The target was a bacterial phosphoribosyl transferase.

Target sequence: MGEQIYFTNRVEAGQKLAELLEKYRDADAVVLALPRGGVIPARAVAKALNLPLGIIVVRKIGHPQNPEYAIAAVSESNQVVKNEIEVSGVDPIWFGTETLRQLKEAQRRRHNYWGDRPPIDLEGKIVIIVDDGLATGLTMMAAIAEAKSHQPKKIVVAVPVAASDTAEQIRSQTDEFVAVSVPDPFMGGVGLYYREFPQVSDAEVIVALTV

Starting minibinder: NEKVKDLEVKELDDGVKLVSLKKDGKDMVAVVSGDLILGIYPNEKIALEAMEDVKIGPNIKNLSDDEIKELVKKFIETHWDSVVEYIDEILENQ

This is the structural model for those sequences.
């Protein structure tokens, strides 16, 4: 049996991830977290590298007959990534209206987490997008599209753990992909690679972004 | 039975287009961002009301007005019965 890499928690995972990103210390760069779980490792990265911390809010769009099964993702400015086969099989009017509904929720969440502070200016900067792991790629692809819409200099995706097929897919869409572990096979979900993986609350997100 | 006609594109915000059109005596407005139709509405007022509480920025999928017209035309022609039912539902709830 191959050794499975564990992180104690999201803070430790972010600290290990930051070691792989040392070249970005004090760079003209911004760390952007995918809430909610991504905020904790992203804060550890931003702190270690002395970089500003912001967020990109994305929402999954679930199949109408099985909401737990994501078929697309939408970002806070309406960048949409679709599983084309799955989406072609659903009512396209429903898909449009569901996309709009999730977009409104993304913007509500951004306001809840970020408040009235101006967004961090990304134009011409290195953007380091952090989540707590990648089992599938839909939400990260929507986050990449959101970041691209702000015309950054470079997009780096950095996660503590990623499924190997997802890592290959994401690597093809970014300037750089960094992971502490890319297990093959990828067993279960992201949380199986963490000893402690509690749900992250809205309050925890807000605290991480303000202190 | 009438074909989609009178397609005109109006920019609402960066990356959001309103596409007005007529088919079978029905006026309608599609809201488009990138290559996605977000909704089909009986008129511009209702379309604008649907968009009041959301802000949409530039989309990285940047279609020309002609490409957007073709996207909407194909959508309407392919899904006409569903579009009519949805528009009628909206009008009944006004």
């Amino acid at each position: 049996m191959g050794e499975q890499i564990y992180f104690t928690n999201r803070v430790e995972a972010g600290q290990k991830l930051a070691e792989l990103l040392e070249k970005y210390r004090d760079a003209d760069a911004v760390v952007l977290a995918l809430p909610r779980g991504g905020v904790i490792p992203a804060r550890a990265v931003a702190k270690a590298l002395n970089l500003p911390l912001g967020i990109i809010v994305v929402r999954k769009i679930g199949h109408p007959q099985n909401p737990e099964y994501a078929i697309a993702a939408v970002s806070e400015s309406n960048q949409v990534v679709k599983n084309e086969i799955e989406v072609s099989g659903v009512d396209p009017i429903w898909f449009g209206t569901e996309t709009l509904r999730q977009l409104k929720e993304a913007q509500r969440r951004r306001h809840n987490y970020w408040g009235d502070r101006p967004p961090i200016d990304l134009e011409g900067k290195i953007v380091i997008i952090v989540d707590d792991g990648l089992a599938t790629g839909l939400t990260m692809m929507a986050a990449i599209a959101e970041a691209k819409s702000h015309q950054p200099k470079k997009i780096v995706v950095a996660v503590p753990v990623a499924a190997s097929d997802t890592a290959e897919q994401i690597r093809s869409q970014t300037d750089e992909f960094v992971a502490v572990s890319v297990p093959d096979p990828f067993m279960g979900g992201v949380g199986l690679y963490y000893r402690e993986f509690p749900q992250v609350s809205d309050a925890e997100v807000i605290v991480a972004l303000t202190v | 039975n009438e074909k989609v006609k009178d397609l005109e594109v109006k920019e609402l915000d960066d990356g959001v287009k309103l596409v007005s059109l007529k088919k079978d005596g029905k006026d309608m407005v599609a809201v488009v961002s990138g290559d996605l139709i977000l909704g089909i509405y009986p008129n511009e007022k209702i379309a604008l009301e649907a968009m009041e509480d959301v802000k949409i920025g530039p989309n990285i999928k940047n279609l020309s007005d002609d490409e957007i017209k073709e996207l909407v035309k194909k959508f309407i022609e392919t899904h006409w019965d569903s579009v009519v039912e949805y528009i009628d539902e909206i009008l009944e709830n006004q």

All structures and binding outcomes described here were computed predictions, not laboratory measurements.

The first candidate made three changes to the starting binder: L38R, G57K and N59G. L38, on the fourth strand, had rested against the target's T99. In a binder loop, G57 had grazed target S77, and N59 had hydrogen-bonded to the backbone of target N78. The candidate ranked far lower, so the start remained the parent, the best design so far. The model could not place the variant with confidence. A long, charged arginine may have suited leucine's packing site poorly, but the loop changes could also have been responsible.

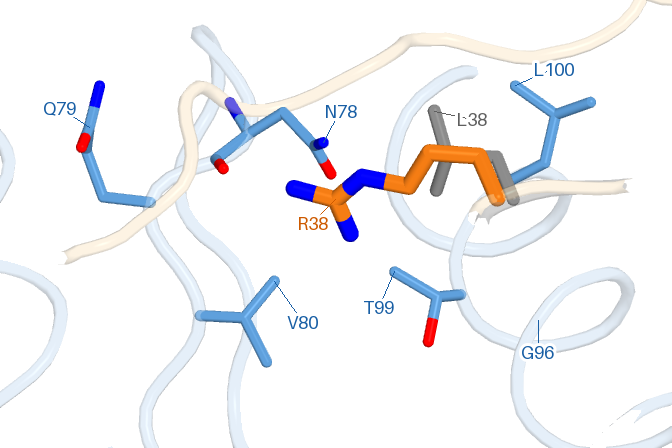
L38R is laid onto the parent's pose near target N78, T99 and L100, with the old side chain gray, the new one orange and target residues blue. The close-ups each come from a single predicted structure, whose polar contacts are dashed; the discussion ignores those that don't recur across predictions.

Next came M28L, S82K and Y86H. M28, on the third strand, had no lasting target contact, while on the second helix S82 had brushed the target's I93 and Y86 had packed against it. The predicted effect was positive, and all three changes passed into the new parent. L28 stayed off the interface, H86 kept the I93 contact, and K82 lightly touched target D91, P92 and I93. A lysine near that aspartate plausibly added charge attraction, although no change was tested alone.

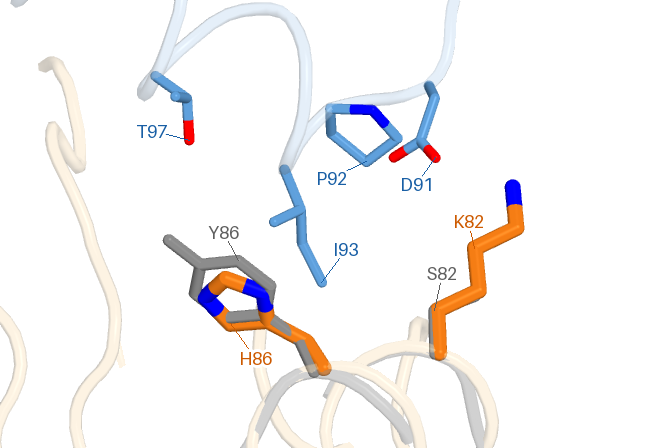
Y86H and S82K are shown with target D91, P92, I93 and T97.

The third candidate carried L36H, N59Y and H86I. L36, on the fourth strand, had lain against target F95 and T99, N59 had bonded to the target's N78 backbone, and H86 had leaned on target I93. This one scored far below the parent. H36 lost F95 and hardly reached T99, Y59 packed against target N78 and Q79 and bonded to the V80 backbone, and I86 still met I93. Looser strand packing, altered loop bonding or the loss of histidine's polar ring at 86 could each have contributed.

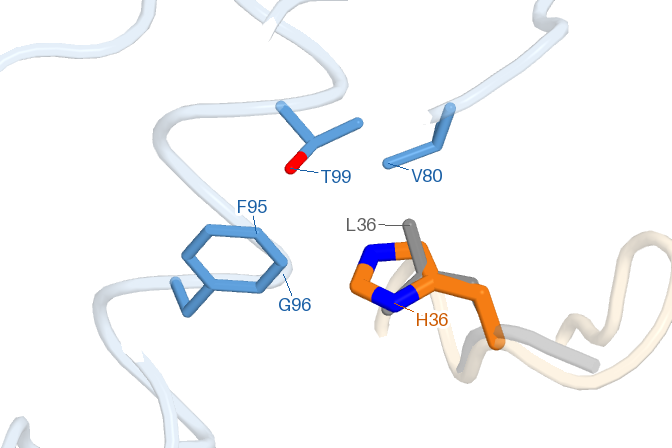
L36H is shown with target V80, F95, G96 and T99.

A50W and F75L followed. A50, on the first helix, had hydrogen-bonded through its backbone to target K104, and F75, on the second, had covered target P92 and I93. By the model, this candidate was less likely to bind. W50 kept the backbone bond, but L75 reached only P92. The binder's V83 picked up I93, while its M51 and I56 lost target L100 and L103, respectively. Leucine may have been too small to replace the ring, or tryptophan may have displaced its neighbors.

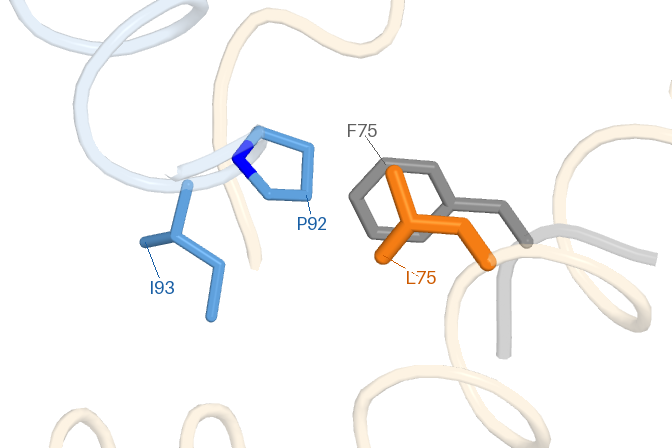
F75L is shown beside target P92 and I93.

Another candidate combined G57L, N59Q and F75V. The two loop residues had skimmed target S77 and bonded to the target's N78 backbone, and F75 had spanned target P92 and I93. The set was predicted to be very harmful. L57 packed against S77, Q59 preserved the bond, and binder I40 and V83 met I93, but V75 held only P92. A second setback with a smaller residue at 75 suggested that the ring mattered, though replacing a flexible glycine could also have strained the loop.

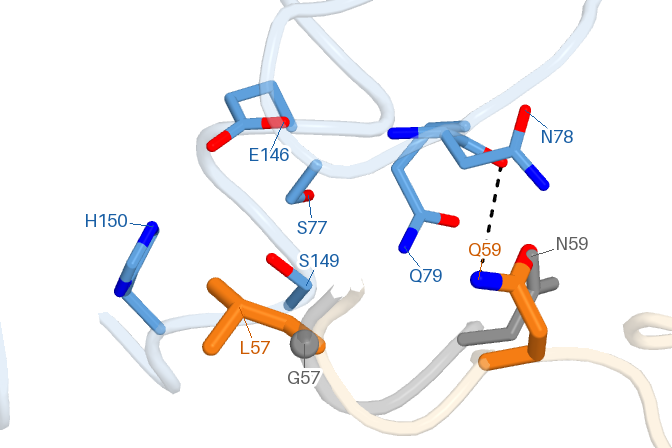
N59Q and G57L are shown near target S77, N78, Q79 and S149.

The sixth candidate paired D53H with K82V. D53, in the loop, had made glancing contact with target K104 and Q107, as K82 had with target D91, P92 and I93. It ranked far below the parent. No reliable bound arrangement emerged, so there were no new contacts to read. Each change removed a charge near an opposite one on the target, which may have weakened the predicted attraction.

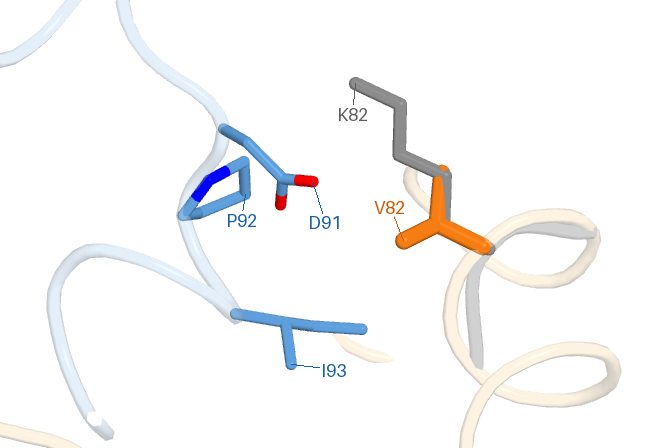
K82V is laid onto the parent's pose beside target D91, P92 and I93.

V9I was then tried with K82S. V9, on the first strand, had no steady partner on the target, and K82 had sat at the edge of target D91, P92 and I93. The predicted effect was strongly negative. I9 remained out of contact and S82 brushed only I93, although binder G57 gained a backbone bond to target S77. Losing the lysine near D91 seemed the likelier cause, but an indirect effect of V9I could not be excluded.

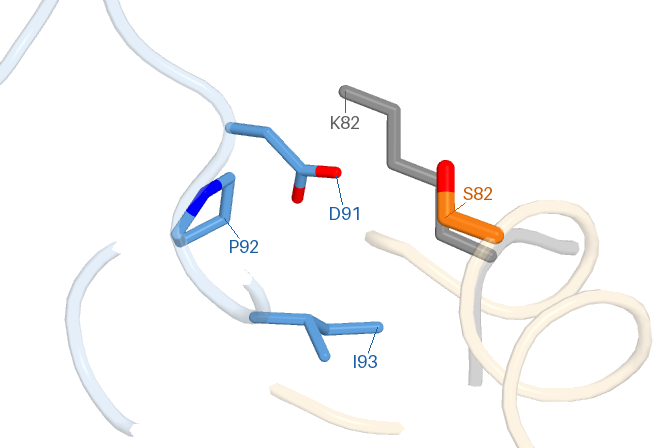
K82S is shown with target D91, P92 and I93.

The eighth candidate introduced I46L and H79N. I46, on the first helix, had been off the interface, and H79, on the second, had pressed against target P92. It scored above the parent and took its place, carrying both changes forward. L46 made no lasting contact and N79 only grazed P92. Elsewhere, binder L38 gained a backbone-to-backbone hydrogen bond with target T97, and binder V83 settled against target I93. The smaller asparagine perhaps let the binder seat differently, or L46 may have adjusted the fold.

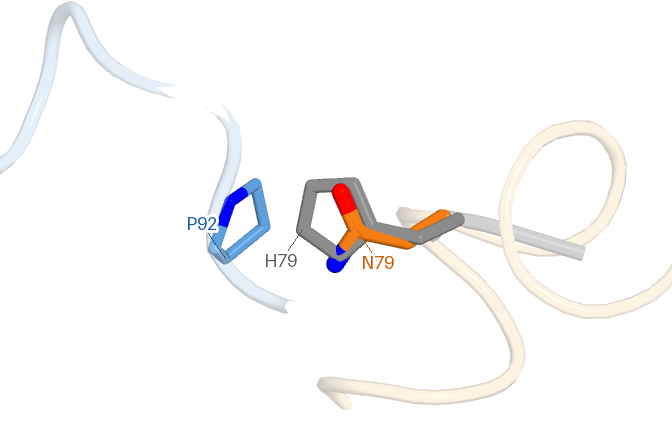
H79N is shown next to target P92.

L36Y, E52T and V83L came next. L36 had contacted target F95 and T99, the loop's E52 had just reached target K104, and V83, on the second helix, had rested on target I93. The model judged this candidate much less likely to bind. Y36 kept both partners and added a hydrogen bond to T99, T52 left the interface, and L83 stayed on I93. However, binder L38 lost both its T97 bond and its T99 packing, suggesting that added bulk had pushed the strand out of position.

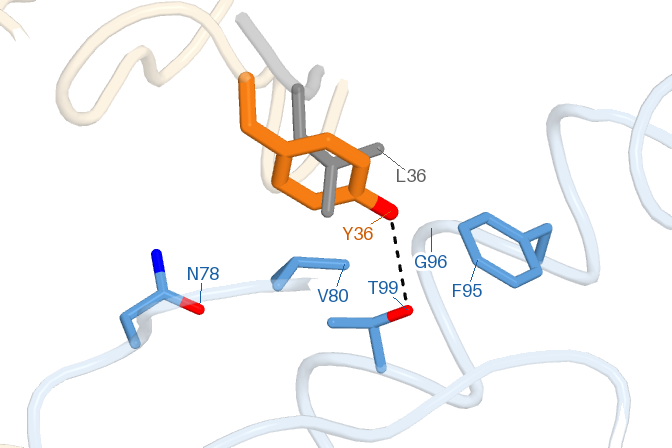
L36Y is shown among target N78, V80, F95 and T99.

The tenth candidate held L36Q and T78D. L36 had packed against target F95 and T99, whereas the binder's T78, on the second helix, had no regular contact. The pair was predicted to be roughly neutral, and the parent was retained. Q36 shifted to target V80, D78 stayed clear, and binder V54 gained target L100. Binder N59 and I60 lost their hydrogen bonds to target N78 and Q79, so those bonds appeared dispensable or compensated.

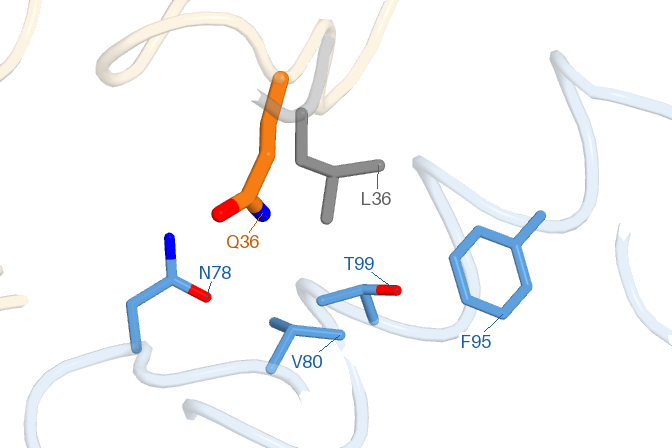
L36Q is shown with target N78, V80, F95 and T99.

Then M51W was combined with V83L. M51, on the first helix, had leaned on target L100, and V83 on target I93. This candidate ranked far lower. W51 covered L100 and L103, and L83 kept I93, but binder I56 lost L103 and the loop bonds from N59 and I60 disappeared. Since losing those bonds had just been tolerated, crowding by one or both larger side chains was the more plausible explanation.

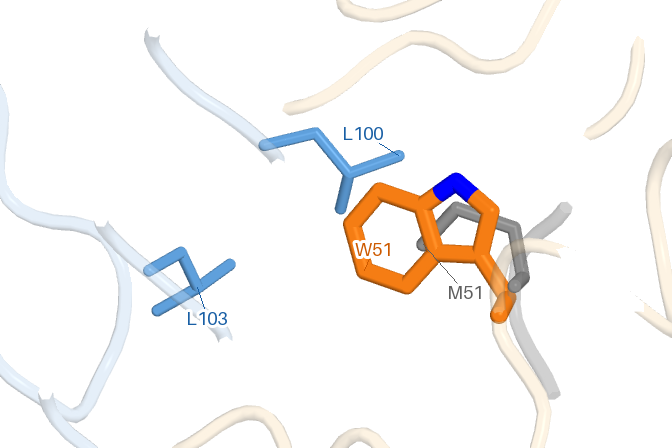
M51W is shown against target L100 and L103.

L36Q returned, this time with N62D and E85K. L36 had sat on target F95 and T99, while neither N62 in the loop nor E85 on the second helix had a stable contact. The result scored below the parent. Q36 again met target V80, and the other two stayed off the interface. The contacts did not explain the difference from the earlier glutamine candidate.

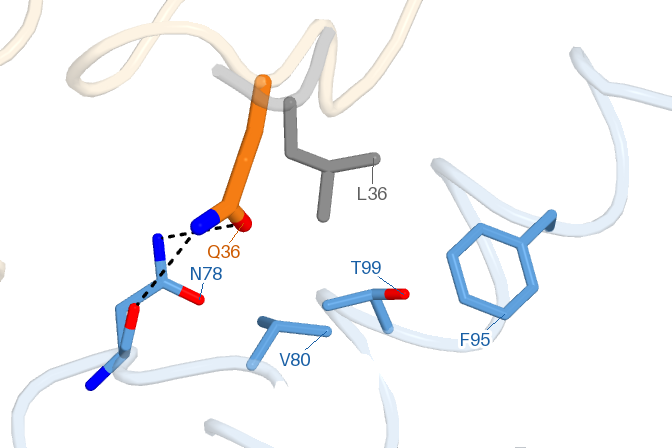
L36Q is drawn in this candidate beside target N78, V80, F95 and T99.

The thirteenth candidate made the changes L38S and I60N. L38 had bonded to the target's T97 backbone and packed against T99, and the loop's I60 had made a backbone bond to target Q79 and rested on S149. The predicted effect was sharply negative. The model found no trustworthy placement for the binder. Both changes traded hydrophobic side chains for polar ones, and the uncertain placement echoed the earlier candidate lacking L38, hinting that this leucine was an anchor.

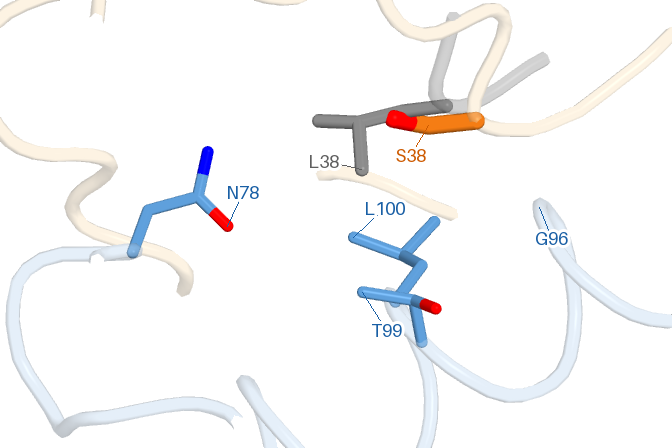
L38S is laid onto the parent's pose near target N78, G96, T99 and L100.

S33Q and L38F were tried together. S33, on the third strand, had hydrogen-bonded to target N78, and L38 had engaged target T97 and T99. The candidate fell far below the parent in rank. Q33 kept its bond, and F38 kept the T97 bond but packed against target N78 and L100 instead of T99. Binder L36 lost target F95, and the N59 and I60 bonds went too. Two enlarged residues may have crowded the space around N78.

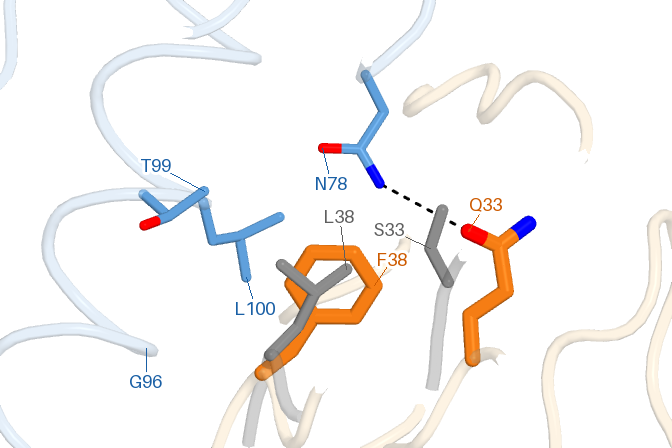
L38F and S33Q are shown with target N78, G96, T99 and L100.

The fifteenth candidate joined L36Q, I40V and I60E. L36 had lain on target F95 and T99, I40 on the same strand had no steady contact, and I60 had engaged target Q79 and S149. The set was predicted to be helpful, and all three changes were kept. Q36 now hydrogen-bonded to target N78, which binder S33 and I56 released. V40 stayed out of contact, and E60 only skimmed S149. Binder V54 and I56 took over target L100 from M51, and K82 packed against target D91. Because L36Q had brought no gain in other company, the benefit probably depended on the combination or on its companions.

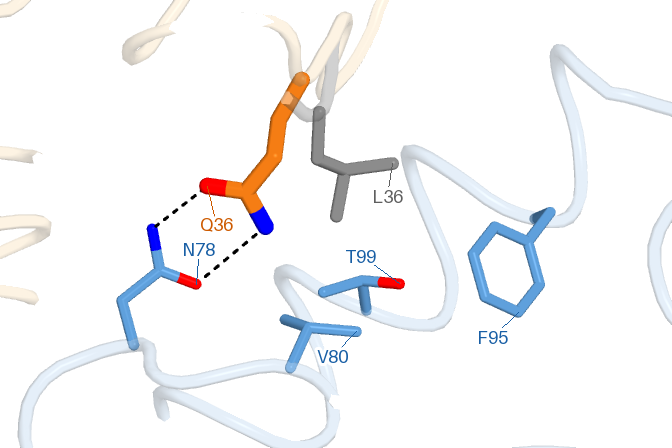
L36Q is shown here among target N78, V80, F95 and T99.

That candidate was the best overall, ranking far above the start with a confidently predicted interface. It carried M28L, L36Q, I40V, I46L, I60E, H79N, S82K and Y86H.

Final sequence: NEKVKDLEVKELDDGVKLVSLKKDGKDLVAVVSGDQILGVYPNEKLALEAMEDVKIGPNEKNLSDDEIKELVKKFIETNWDKVVEHIDEILENQ

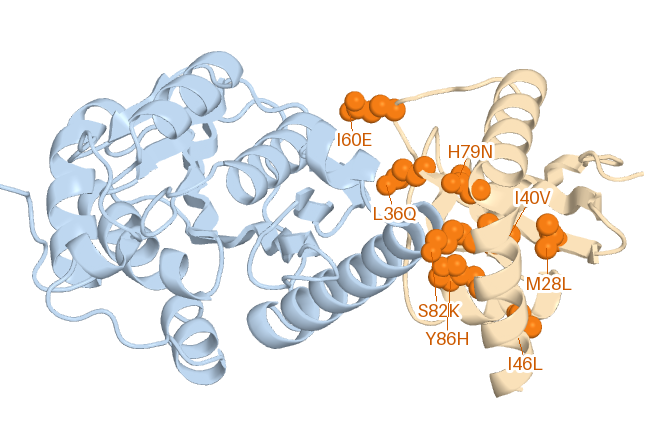
The whole final complex is shown with the target pale blue, the binder pale orange and the side chains that differ from the start as orange spheres.

Taken together, the predictions favored a binder whose second helix covered the target from D91 to W94. That meant an aromatic F75 over P92 and I93, a compact N79 on P92, a small hydrophobic V83 on I93, a positive K82 beside D91, and an H86 that bonded to D91 while packing against I93 and W94. On the binder's fourth strand, they favored leucine at 38, against target T99 with its backbone bonded to T97, and accepted glutamine at 36 as a partner for target N78. In the binder's loop, hydrophobic V54 and I56 covered target L100, and the K55 backbone bonded to target Q107, though these three were never varied.

The predictions disfavored candidates that replaced the binder's L38, shrank F75, removed the charge at 82, enlarged V83 or put rings at 36, 50 or 51. Each of those changes came with others, so these were patterns rather than isolated effects. Added bulk often made new local contacts while costing existing ones, and the model generally preferred side chains that fitted without displacing their neighbors.